# Side-chain changes in an antibody Fv modelled against an EthD domain protein

The target is an EthD domain-containing protein from Hyphomicrobiales, and the sequence shown may be one domain of it. The modelled binding site is mostly helical, with hydrophobic strand residues and loops carrying acidic side chains completing the surface.

Target sequence: MARMVVIYPTPENVEAFDRHYFEIHVPLAKKIPGLRKYEVSDGPIATPVGPSSIHRIGTLHFDDLAAIKKAFASPEGQAAAADRRLFAPDDSGVQMFLFDDRDV

Starting antibody Fv: VH: QVQLVQSGAEVKKPGASVKVSCKASGYNIGSSPVNWVRQAPGQGLEWMGWIVADFIKTKYAQKVQGRVTMTADTSTSTAYMDLRSLRSDDTAVYYCARLPLTAKDIEKHVWGQGTTVTVSS VL: DIVMTQTPLSLSVTPGQPASISCKSSQSLENFFIIGALYWYLQKPGQPPQLLIYEVSNRFSGVPDRFSGSGSGTDFTLKISRVEAEDVGIYYCMQYFDLPFTFGQGTKVEIK

In silico complex, binder last:
């Protein structure tokens, strides 16, 4: 199993971000080939040391890292990645982490 | 039919400001980037910046940072580029453009007709 | 900033002969999520740029099939299989991989 975790800092216009994210971005992302599961954080994100500056965490599950690479080479993956660059451009502070996971 | 129609030519003196308008028809400008590109006489194309009005996102090229403000009025479907402290090397044709980032939206690719700004004493 | 370098800067072509324009970027225009963020434009005198090619190799609607784009990474090529009189103008590559977006210097194509 592998996953991609996307971490969005609090945007300047939270209402516009959430409307676009759920009405446009999530439907685009659900079309990505090989996607097994798509989870998003619900409500405020807490930290053990104080208020969070993070608005939303999305987790996309795939079979392995190779499946993620293949998924984002596809037209559907390209559409989702390009859409993210509109509402959370690369210099917005968005973070993305890709990794294999194992049970311990 | 998607169109971008720009305001008319302007002649300015050094130190003045210019505000170029770009009226969109056939689509919603709030959710799409409006790019501004200029071309000095006999020179190549230079990207100046963009605005994505719905997300309150702007990015400016370093060369014009601090002198440019890009805004949009979604109620009139009009974007604006305001360039201040004009110099003679700001003489150019200024374009607004929709430059989609995805193949899905590529049929919405469009440029305005251009606005000539001449800066001379 | 990503620097886009076009060669040659000028071409004089016999009608019906092929033409080739090179565009080289100072860094890769692809990563894990982006597979080729490159436009090719033709600009005719007194007109805004006209889109020819997007995503390195895809022809825009209405563009004749004598135009083709290719390349990957940092090296890209526009080919015109048979140059016609209507193909005269200045050709630009543009990267949309990273902000600020940047253009090549332009390649002037003329009929001799």
């Amino acid at each position: 199993m592998a996953r991609m975790v996307v971490i969005y800092p609090t945007p300047e216009n939270v209402e516009a971000f959430d409307r676009h994210y759920f009405e446009i971005h999530v439907p685009l992302a659900k079309k990505i080939p090989g996607l097994r599961k798509y989870e998003v954080s619900d409500g405020p994100i807490a930290t053990p040391v104080g208020p969070s500056s993070i608005h939303r965490i999305g987790t996309l599950h795939f079979d392995d890292l190779a499946a993620i690479k293949k998924a984002f080479a596809s037209p559907e993956g390209q559409a989702a990645a390009a859409d993210r660059r509109l509402f959370a451009p690369d210099d917005s502070g968005v973070q993305m982490f890709l990794f294999d996971d194992r049970d311990v | 039919q998607v169109q971008l129609v720009q305001s008319g030519a302007e002649v300015k003196k050094p130190g003045a400001s210019v505000k170029v308008s770009c009226k969109a028809s056939g689509y919603n400008i709030g959710s799409s980037p409006v790019n501004w590109v200029r071309q000095a006489p006999g020179q190549g194309l230079e990207w100046m910046g963009w605005i994505v009005a719905d997300f309150i996102k702007t990015k400016y090229a370093q060369k014009v940072q601090g002198r440019v403000t890009m805004t949009a009025d979604t109620s009139t479907s009009t974007a604006y580029m305001d360039l201040r402290s004009l110099r003679s090397d700001d003489t150019a044709v200024y374009y607004c453009a929709r430059l989609p980032l995805t193949a899905k939206d590529i049929e919405k690719h469009v440029w305005g007709q251009g606005t000539t700004v001449t800066v001379s004493s | 900033d990503i620097v886009m370098t076009q060669t040659p800067l000028s071409l004089s072509v016999t009608p019906g002969q092929p033409a080739s324009i090179s565009c080289k970027s100072s860094q890769s225009l692809e990563n894990f999520f982006i597979i080729g963020a490159l436009y090719w434009y033709l600009q005719k005198p007194g007109q805004p740029p006209q889109l020819l090619i997007y995503e390195v190799s895809n022809r825009f609607s209405g563009v004749p099939d004598r135009f083709s784009g290719s390349g990957s990474g940092t090296d890209f090529t526009l080919k015109i299989s048979r140059v016609e009189a209507e193909d005269v103008g200045i050709y630009y590559c543009m990267q949309y991989f990273d902000l600020p977006f940047t253009f090549g210097q332009g390649t002037k194509v003329e009929i001799k």

All structures and outcomes here are computed by a structure prediction model rather than measured, so real binding may differ. Numbering is sequential along each chain and follows no antibody scheme. Binder residues are marked VH or VL, and the rest belong to the target. Each round tests one change against the parent sequence, the best design so far.

Round 1. VL aspartate 98, in CDR-L3, changes to serine. The aspartate sits close to target Asp90, which is also negative. The variant is predicted to bind more tightly and becomes the parent sequence. Serine only grazes target Arg85, so the gain probably comes from removing a repulsion. A side chain can be preferable even when it adds very little contact.

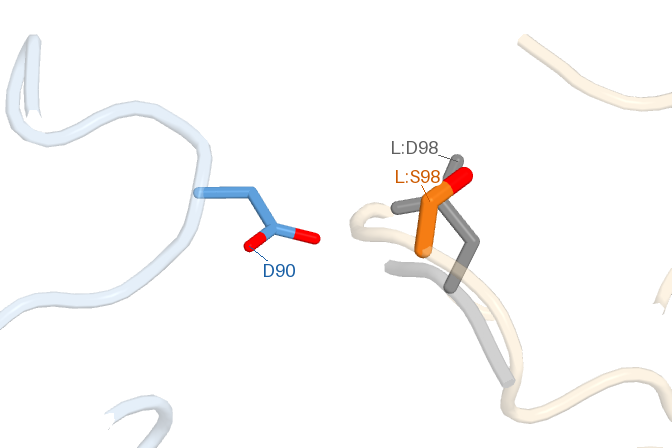
VL aspartate 98 to serine near target Asp90, with the old side chain gray, the new one orange and the target's residues blue. These views use one predicted model apiece and draw its polar contacts as dashes; the description keeps to bonds found in a majority of the models.

Round 2. In CDR-L1, VL isoleucine 35 changes to threonine. The isoleucine rests against target Gln78. The modelled interaction stays about the same, and the parent sequence is kept. Threonine, similarly branched but smaller and more polar, makes only light contact with target Ala73 and Gln78, suggesting that the isoleucine's packing contributes little.

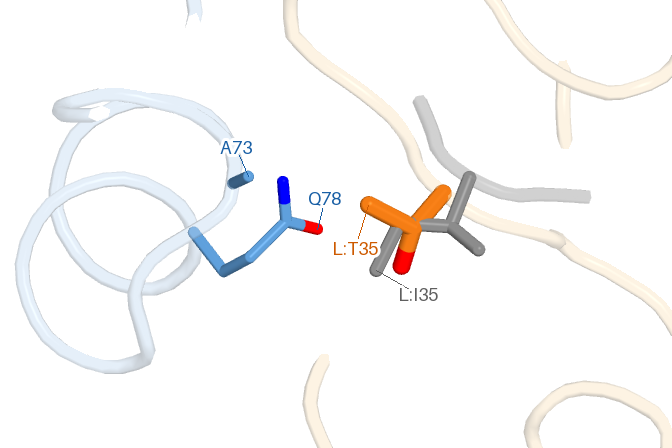
VL isoleucine 35 to threonine, with target Ala73 and Gln78.

Round 3. VL serine 98, which grazes target Arg85, changes to histidine. Predicted binding is essentially unchanged, so serine stays. Histidine brushes both Arg85 and Asp90 on the target. It is larger than serine but usually neutral, which fits the idea that charge matters more than size at this position.

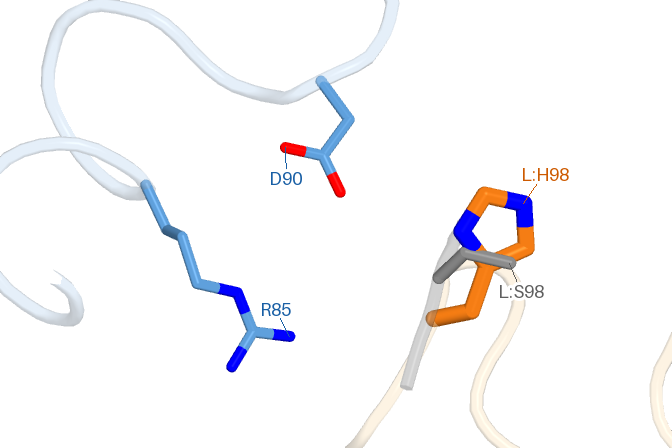
VL serine 98 to histidine, with target Arg85 and Asp90.

Round 4. VH lysine 59, in CDR-H2, changes to aspartate. The lysine forms a salt bridge with target Asp91. This variant is expected to be a weaker binder and is set aside. The new aspartate puts a negative charge beside Asp91, probably turning attraction into repulsion. VH Lys57 picks up a salt bridge to Asp91, but that apparently does not make up the loss.

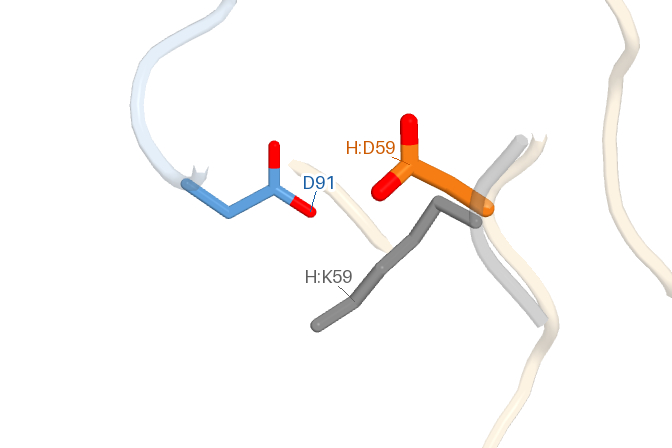
VH lysine 59 to aspartate, with target Asp91.

Round 5. In CDR-L3, VL phenylalanine 97 changes to histidine. The phenylalanine's backbone forms a hydrogen bond to target Arg85. The variant is predicted to bind about as well as the parent sequence, which is retained. Histidine makes the same bond, and a contact through the backbone can plausibly survive a new side chain as long as the loop holds its shape.

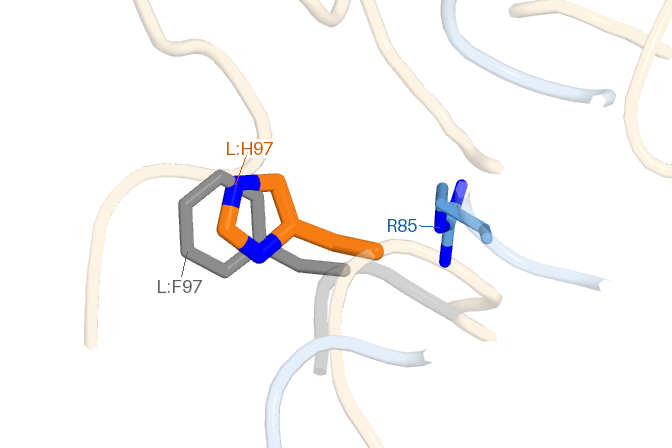
VL phenylalanine 97 to histidine, with target Arg85.

Round 6. VL isoleucine 35, lying against target Gln78, changes to histidine. There is no appreciable shift in the modelled interaction, and isoleucine remains. Histidine packs against target Ala73 as well as Gln78. The wider contact brings no advantage, so this position seems tolerant of both shape and polarity.

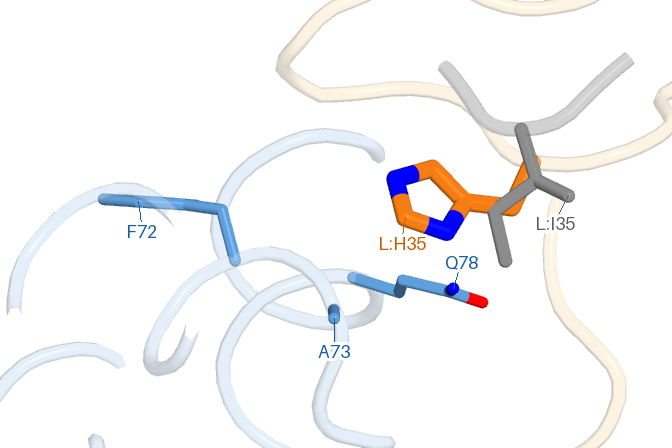
VL isoleucine 35 to histidine, with target Phe72, Ala73 and Gln78.

Round 7. VH lysine 104, in CDR-H3, changes to leucine. The lysine only just reaches target Ala79. The variant is expected to be a comparable binder, so lysine is kept. Leucine settles more closely against Ala79, but an alanine offers little hydrophobic surface to bury, which may be why nothing is gained.

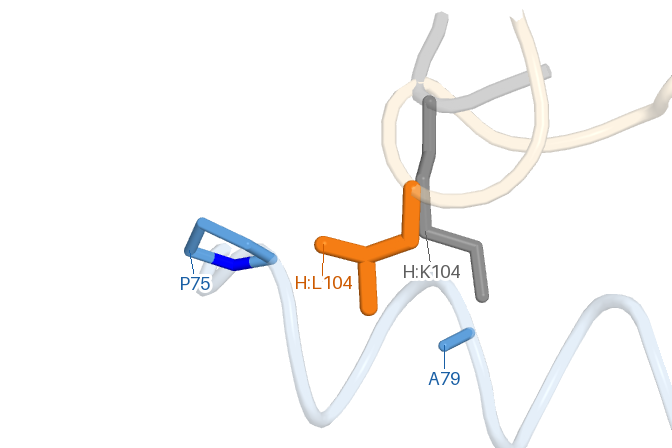
VH lysine 104 to leucine, with target Pro75 and Ala79.

Round 8. Also in CDR-H3, VH leucine 101 changes to isoleucine. The leucine packs against target Arg85. The modelled interaction gets weaker, and the change is dropped. The variant cannot be placed reliably, so its contacts offer no explanation. One possibility is that isoleucine, which has the same mass but branches nearer the backbone, fits this part of the loop less well.

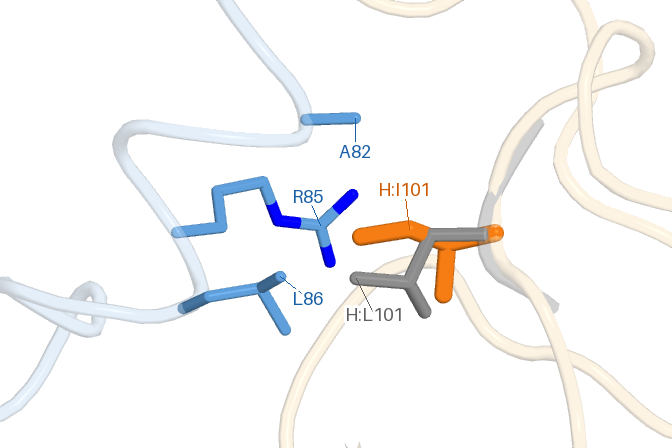
VH leucine 101 to isoleucine, with target Ala82, Arg85 and Leu86.

Round 9. VH threonine 102, which sits against Ala82 on a target helix, changes to serine. The result is expected to be a stronger binder and becomes the parent sequence. Serine lightly touches target Gln78, Ala79 and Ala82, while VH Lys104 now packs against Ala79. Removing a methyl group may let CDR-H3 settle closer to the helix.

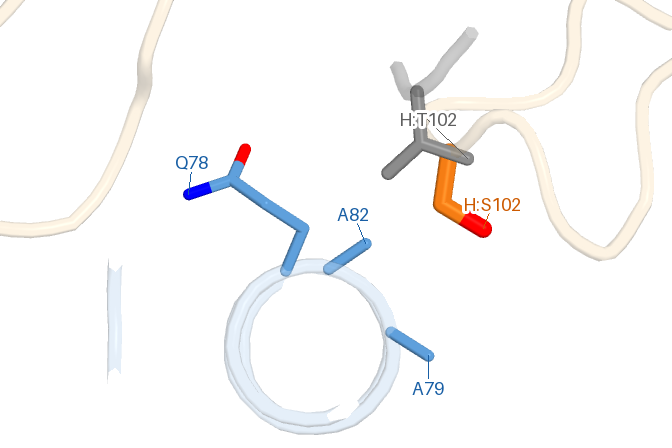
VH threonine 102 to serine, with target Gln78, Ala79 and Ala82.

Round 10. VL serine 98, in light contact with target Arg85, changes to aspartate, the starting residue. The variant is predicted to bind more weakly, so serine stays. Aspartate again lies near target Asp90, and a new contact between VL Phe33 and target Ala81 does not compensate. This mirrors round 1 and supports repulsion as the cause.

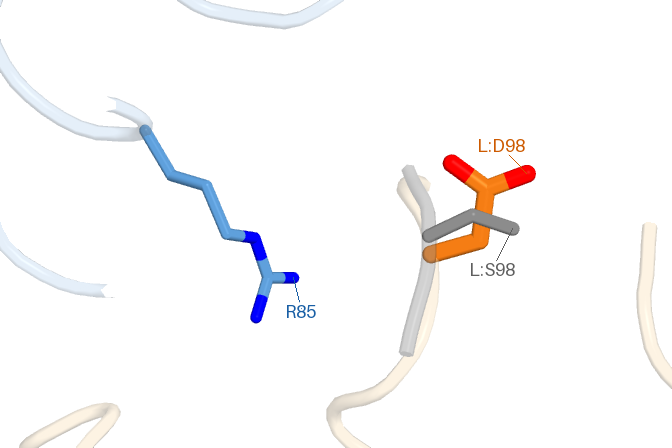
VL serine 98 to aspartate, with target Arg85.

Round 11. In CDR-H2, VH aspartate 54 changes to tyrosine. The aspartate makes a backbone hydrogen bond to target Asn13. A weaker binder is expected, and the parent sequence stands. Tyrosine packs against target Ala16 and hydrogen bonds to target Arg19, but VH Ile56 loses its contacts with target Glu12 and Asn13. The bulky ring probably shifts the loop, costing more than its own contacts return.

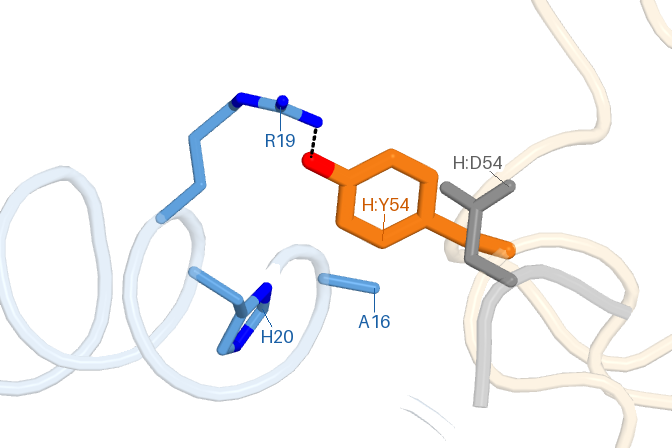
VH aspartate 54 to tyrosine, with target Ala16, Arg19 and His20.

Round 12. VH lysine 104, which now lies against target Leu28 and Ala79, changes to threonine. Predicted binding holds level, and lysine is retained. The shorter threonine merely skims target Pro75 and Ala79. Taken with the leucine variant, this suggests that neither the charge nor the packing of this side chain is essential.

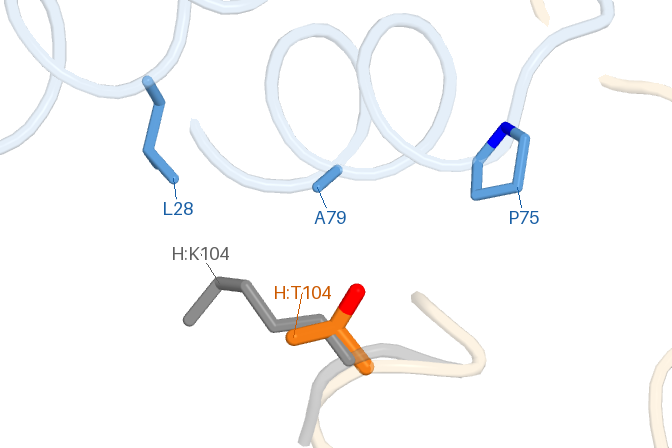
VH lysine 104 to threonine, with target Leu28, Pro75 and Ala79.

Round 13. VL isoleucine 35 changes to histidine, this time with VH Ser102 present. Here the isoleucine contacts target Ala73 and Gln78. The modelled interaction is about as strong as before, so the change is not carried forward. Histidine covers the same residues and appears to be an even exchange.

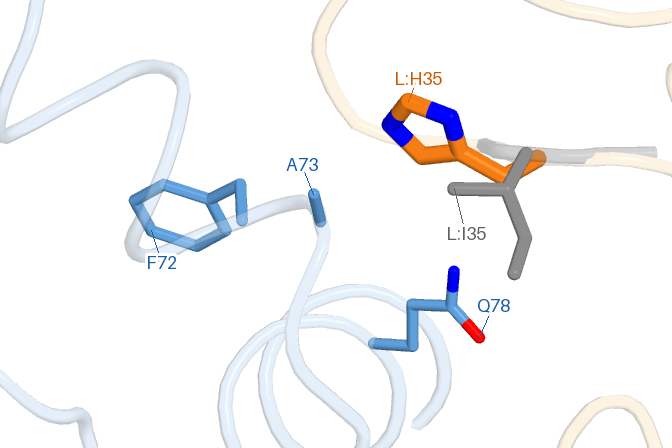
VL isoleucine 35 to histidine, with target Phe72, Ala73 and Gln78.

Round 14. VH serine 102 changes to isoleucine. The serine lightly touches target Gln78, Ala79 and Ala82. The variant is predicted to bind far more weakly and is discarded. Isoleucine packs against Ala79 and Ala82, while VH Lys104 loses its contact with Ala79. Since serine outperforms both threonine and isoleucine, branched bulk here probably holds the loop away from the helix.

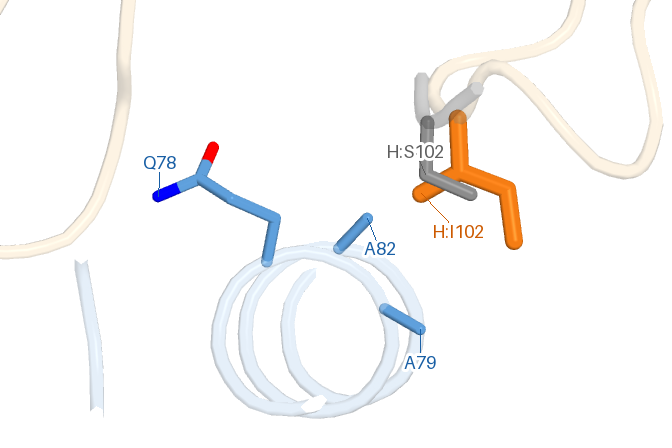
VH serine 102 to isoleucine, with target Gln78, Ala79 and Ala82.

Round 15. VL isoleucine 35, still against target Ala73 and Gln78, changes to threonine in the current parent sequence. The variant is expected to bind about equally well, and isoleucine stays. Threonine now packs against Gln78 and hydrogen bonds to it through both backbone and side chain. Such bonds may gain little because they replace bonds to water.

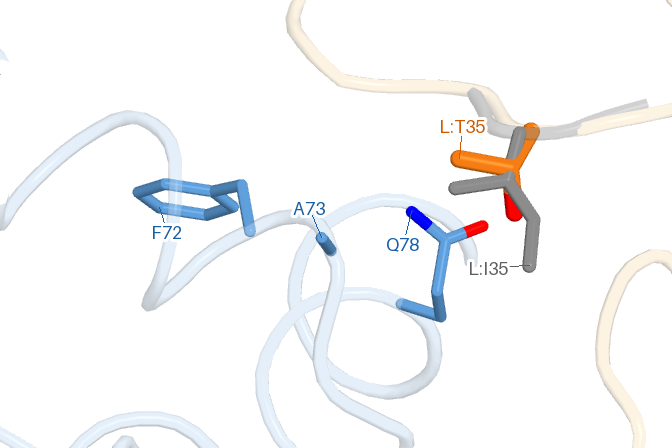
VL isoleucine 35 to threonine, with target Phe72, Ala73 and Gln78.

Round 16. In CDR-H1, VH proline 33 changes to alanine. The proline rests on target Leu86. The modelled interaction gets stronger, and this variant becomes the parent sequence. Alanine has only slight contact with Leu86, but VH Leu101 gains packing against target Ala82. A smaller, less constrained residue may give the neighbouring CDR-H3 room to sit better.

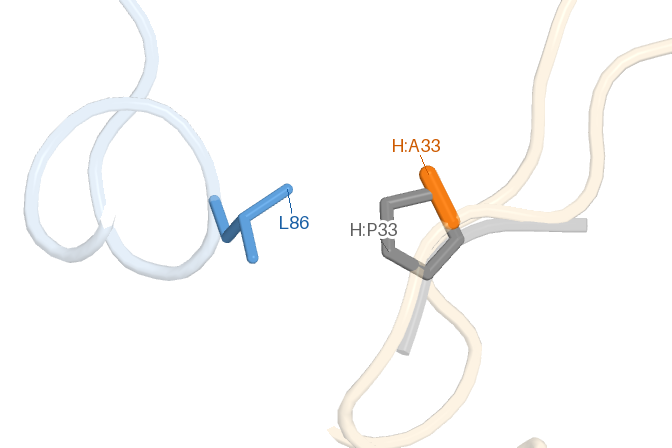
VH proline 33 to alanine, with target Leu86.

Round 17. VH lysine 57, in CDR-H2, changes to asparagine. The lysine forms a salt bridge with target Glu12 and lies against target Pro89. Predicted binding is much the same, so lysine remains. Asparagine keeps the Pro89 contact and hydrogen bonds to the backbone of target Leu86, while VL Ile34 loses its packing against target Arg85. The gains and losses appear to balance.

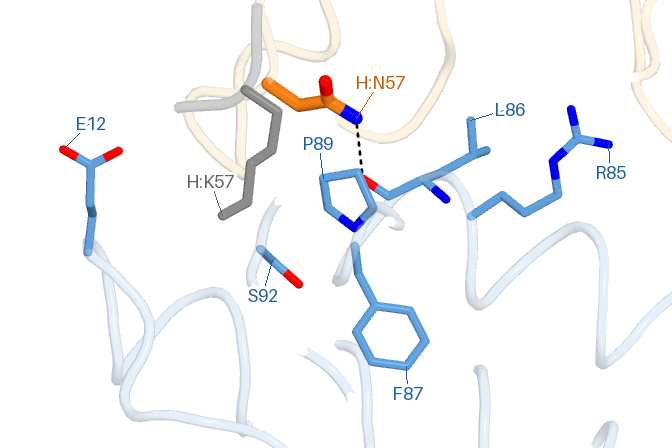
VH lysine 57 to asparagine, with target Glu12, Arg85, Leu86 and Pro89 among the residues drawn.

Round 18. VH lysine 59, now only in marginal contact with target Asp91, changes to glutamate. The modelled interaction gets much weaker, and lysine is kept. Glutamate brings a negative charge close to Asp91, as aspartate does in round 4. With no salt bridge at this position to lose, repulsion is the likely cause, and its effects seem to spread: VH Ile56 and VH Lys57 lose their contacts with target Glu12, and VL Ile35 comes away from target Ala73.

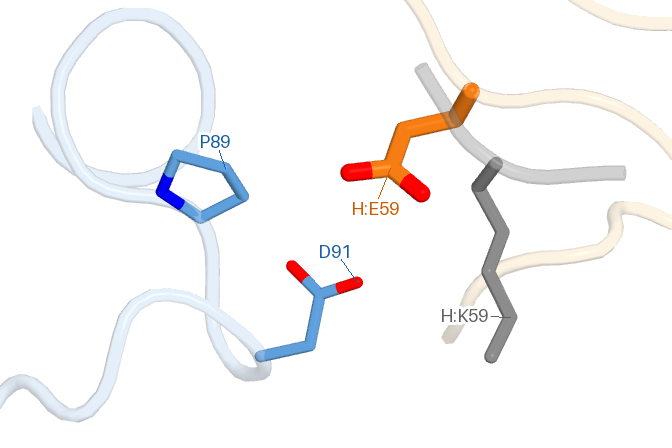
VH lysine 59 to glutamate, with target Pro89 and Asp91.

The best design overall is the parent sequence from round 16. It combines VL aspartate 98 to serine, VH threonine 102 to serine and VH proline 33 to alanine. It is predicted to bind far more tightly than the start, and its interface is modelled with confidence.

Final antibody Fv: VH: QVQLVQSGAEVKKPGASVKVSCKASGYNIGSSAVNWVRQAPGQGLEWMGWIVADFIKTKYAQKVQGRVTMTADTSTSTAYMDLRSLRSDDTAVYYCARLPLSAKDIEKHVWGQGTTVTVSS VL: DIVMTQTPLSLSVTPGQPASISCKSSQSLENFFIIGALYWYLQKPGQPPQLLIYEVSNRFSGVPDRFSGSGSGTDFTLKISRVEAEDVGIYYCMQYFSLPFTFGQGTKVEIK

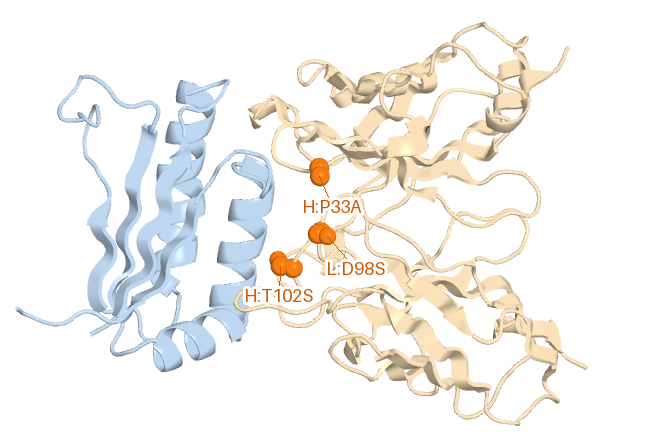
The whole final complex, with the target pale blue, the binder pale orange and the side chains that differ from the start shown as orange spheres.

In the predictions, this target takes a binder built around aromatic and aliphatic contacts. VL Phe32 packs against target Ile68, Lys69 and Leu98, and VL Phe33 against target Met4, Phe72, Met96 and Leu98. VH Phe55 meets target Ala16, His20, Leu86 and Phe87, with VH Trp50 also on Leu86 and VH Ile56 on target Glu12 and Asn13. These binder positions are never varied, so their importance is inferred from the structure alone. Target Arg85 is another focus, contacted by VH Leu101, VL Ile34 and the backbones of VL Tyr96 and VL Phe97.

Around that core, the predictions favor small side chains, serine at VH 102 and alanine at VH 33, together with leucine at VH 101, lysine at VH 59 and a neutral residue at VL 98. They tolerate the alternatives tried at VL 35, VL 97, VH 57 and VH 104. They disfavor negative charge facing target Asp90 and Asp91, isoleucine at VH 101 or VH 102, and a bulky tyrosine at VH 54. On this surface, they tend to reward side chains that avoid repulsion and leave room for their neighbours to pack.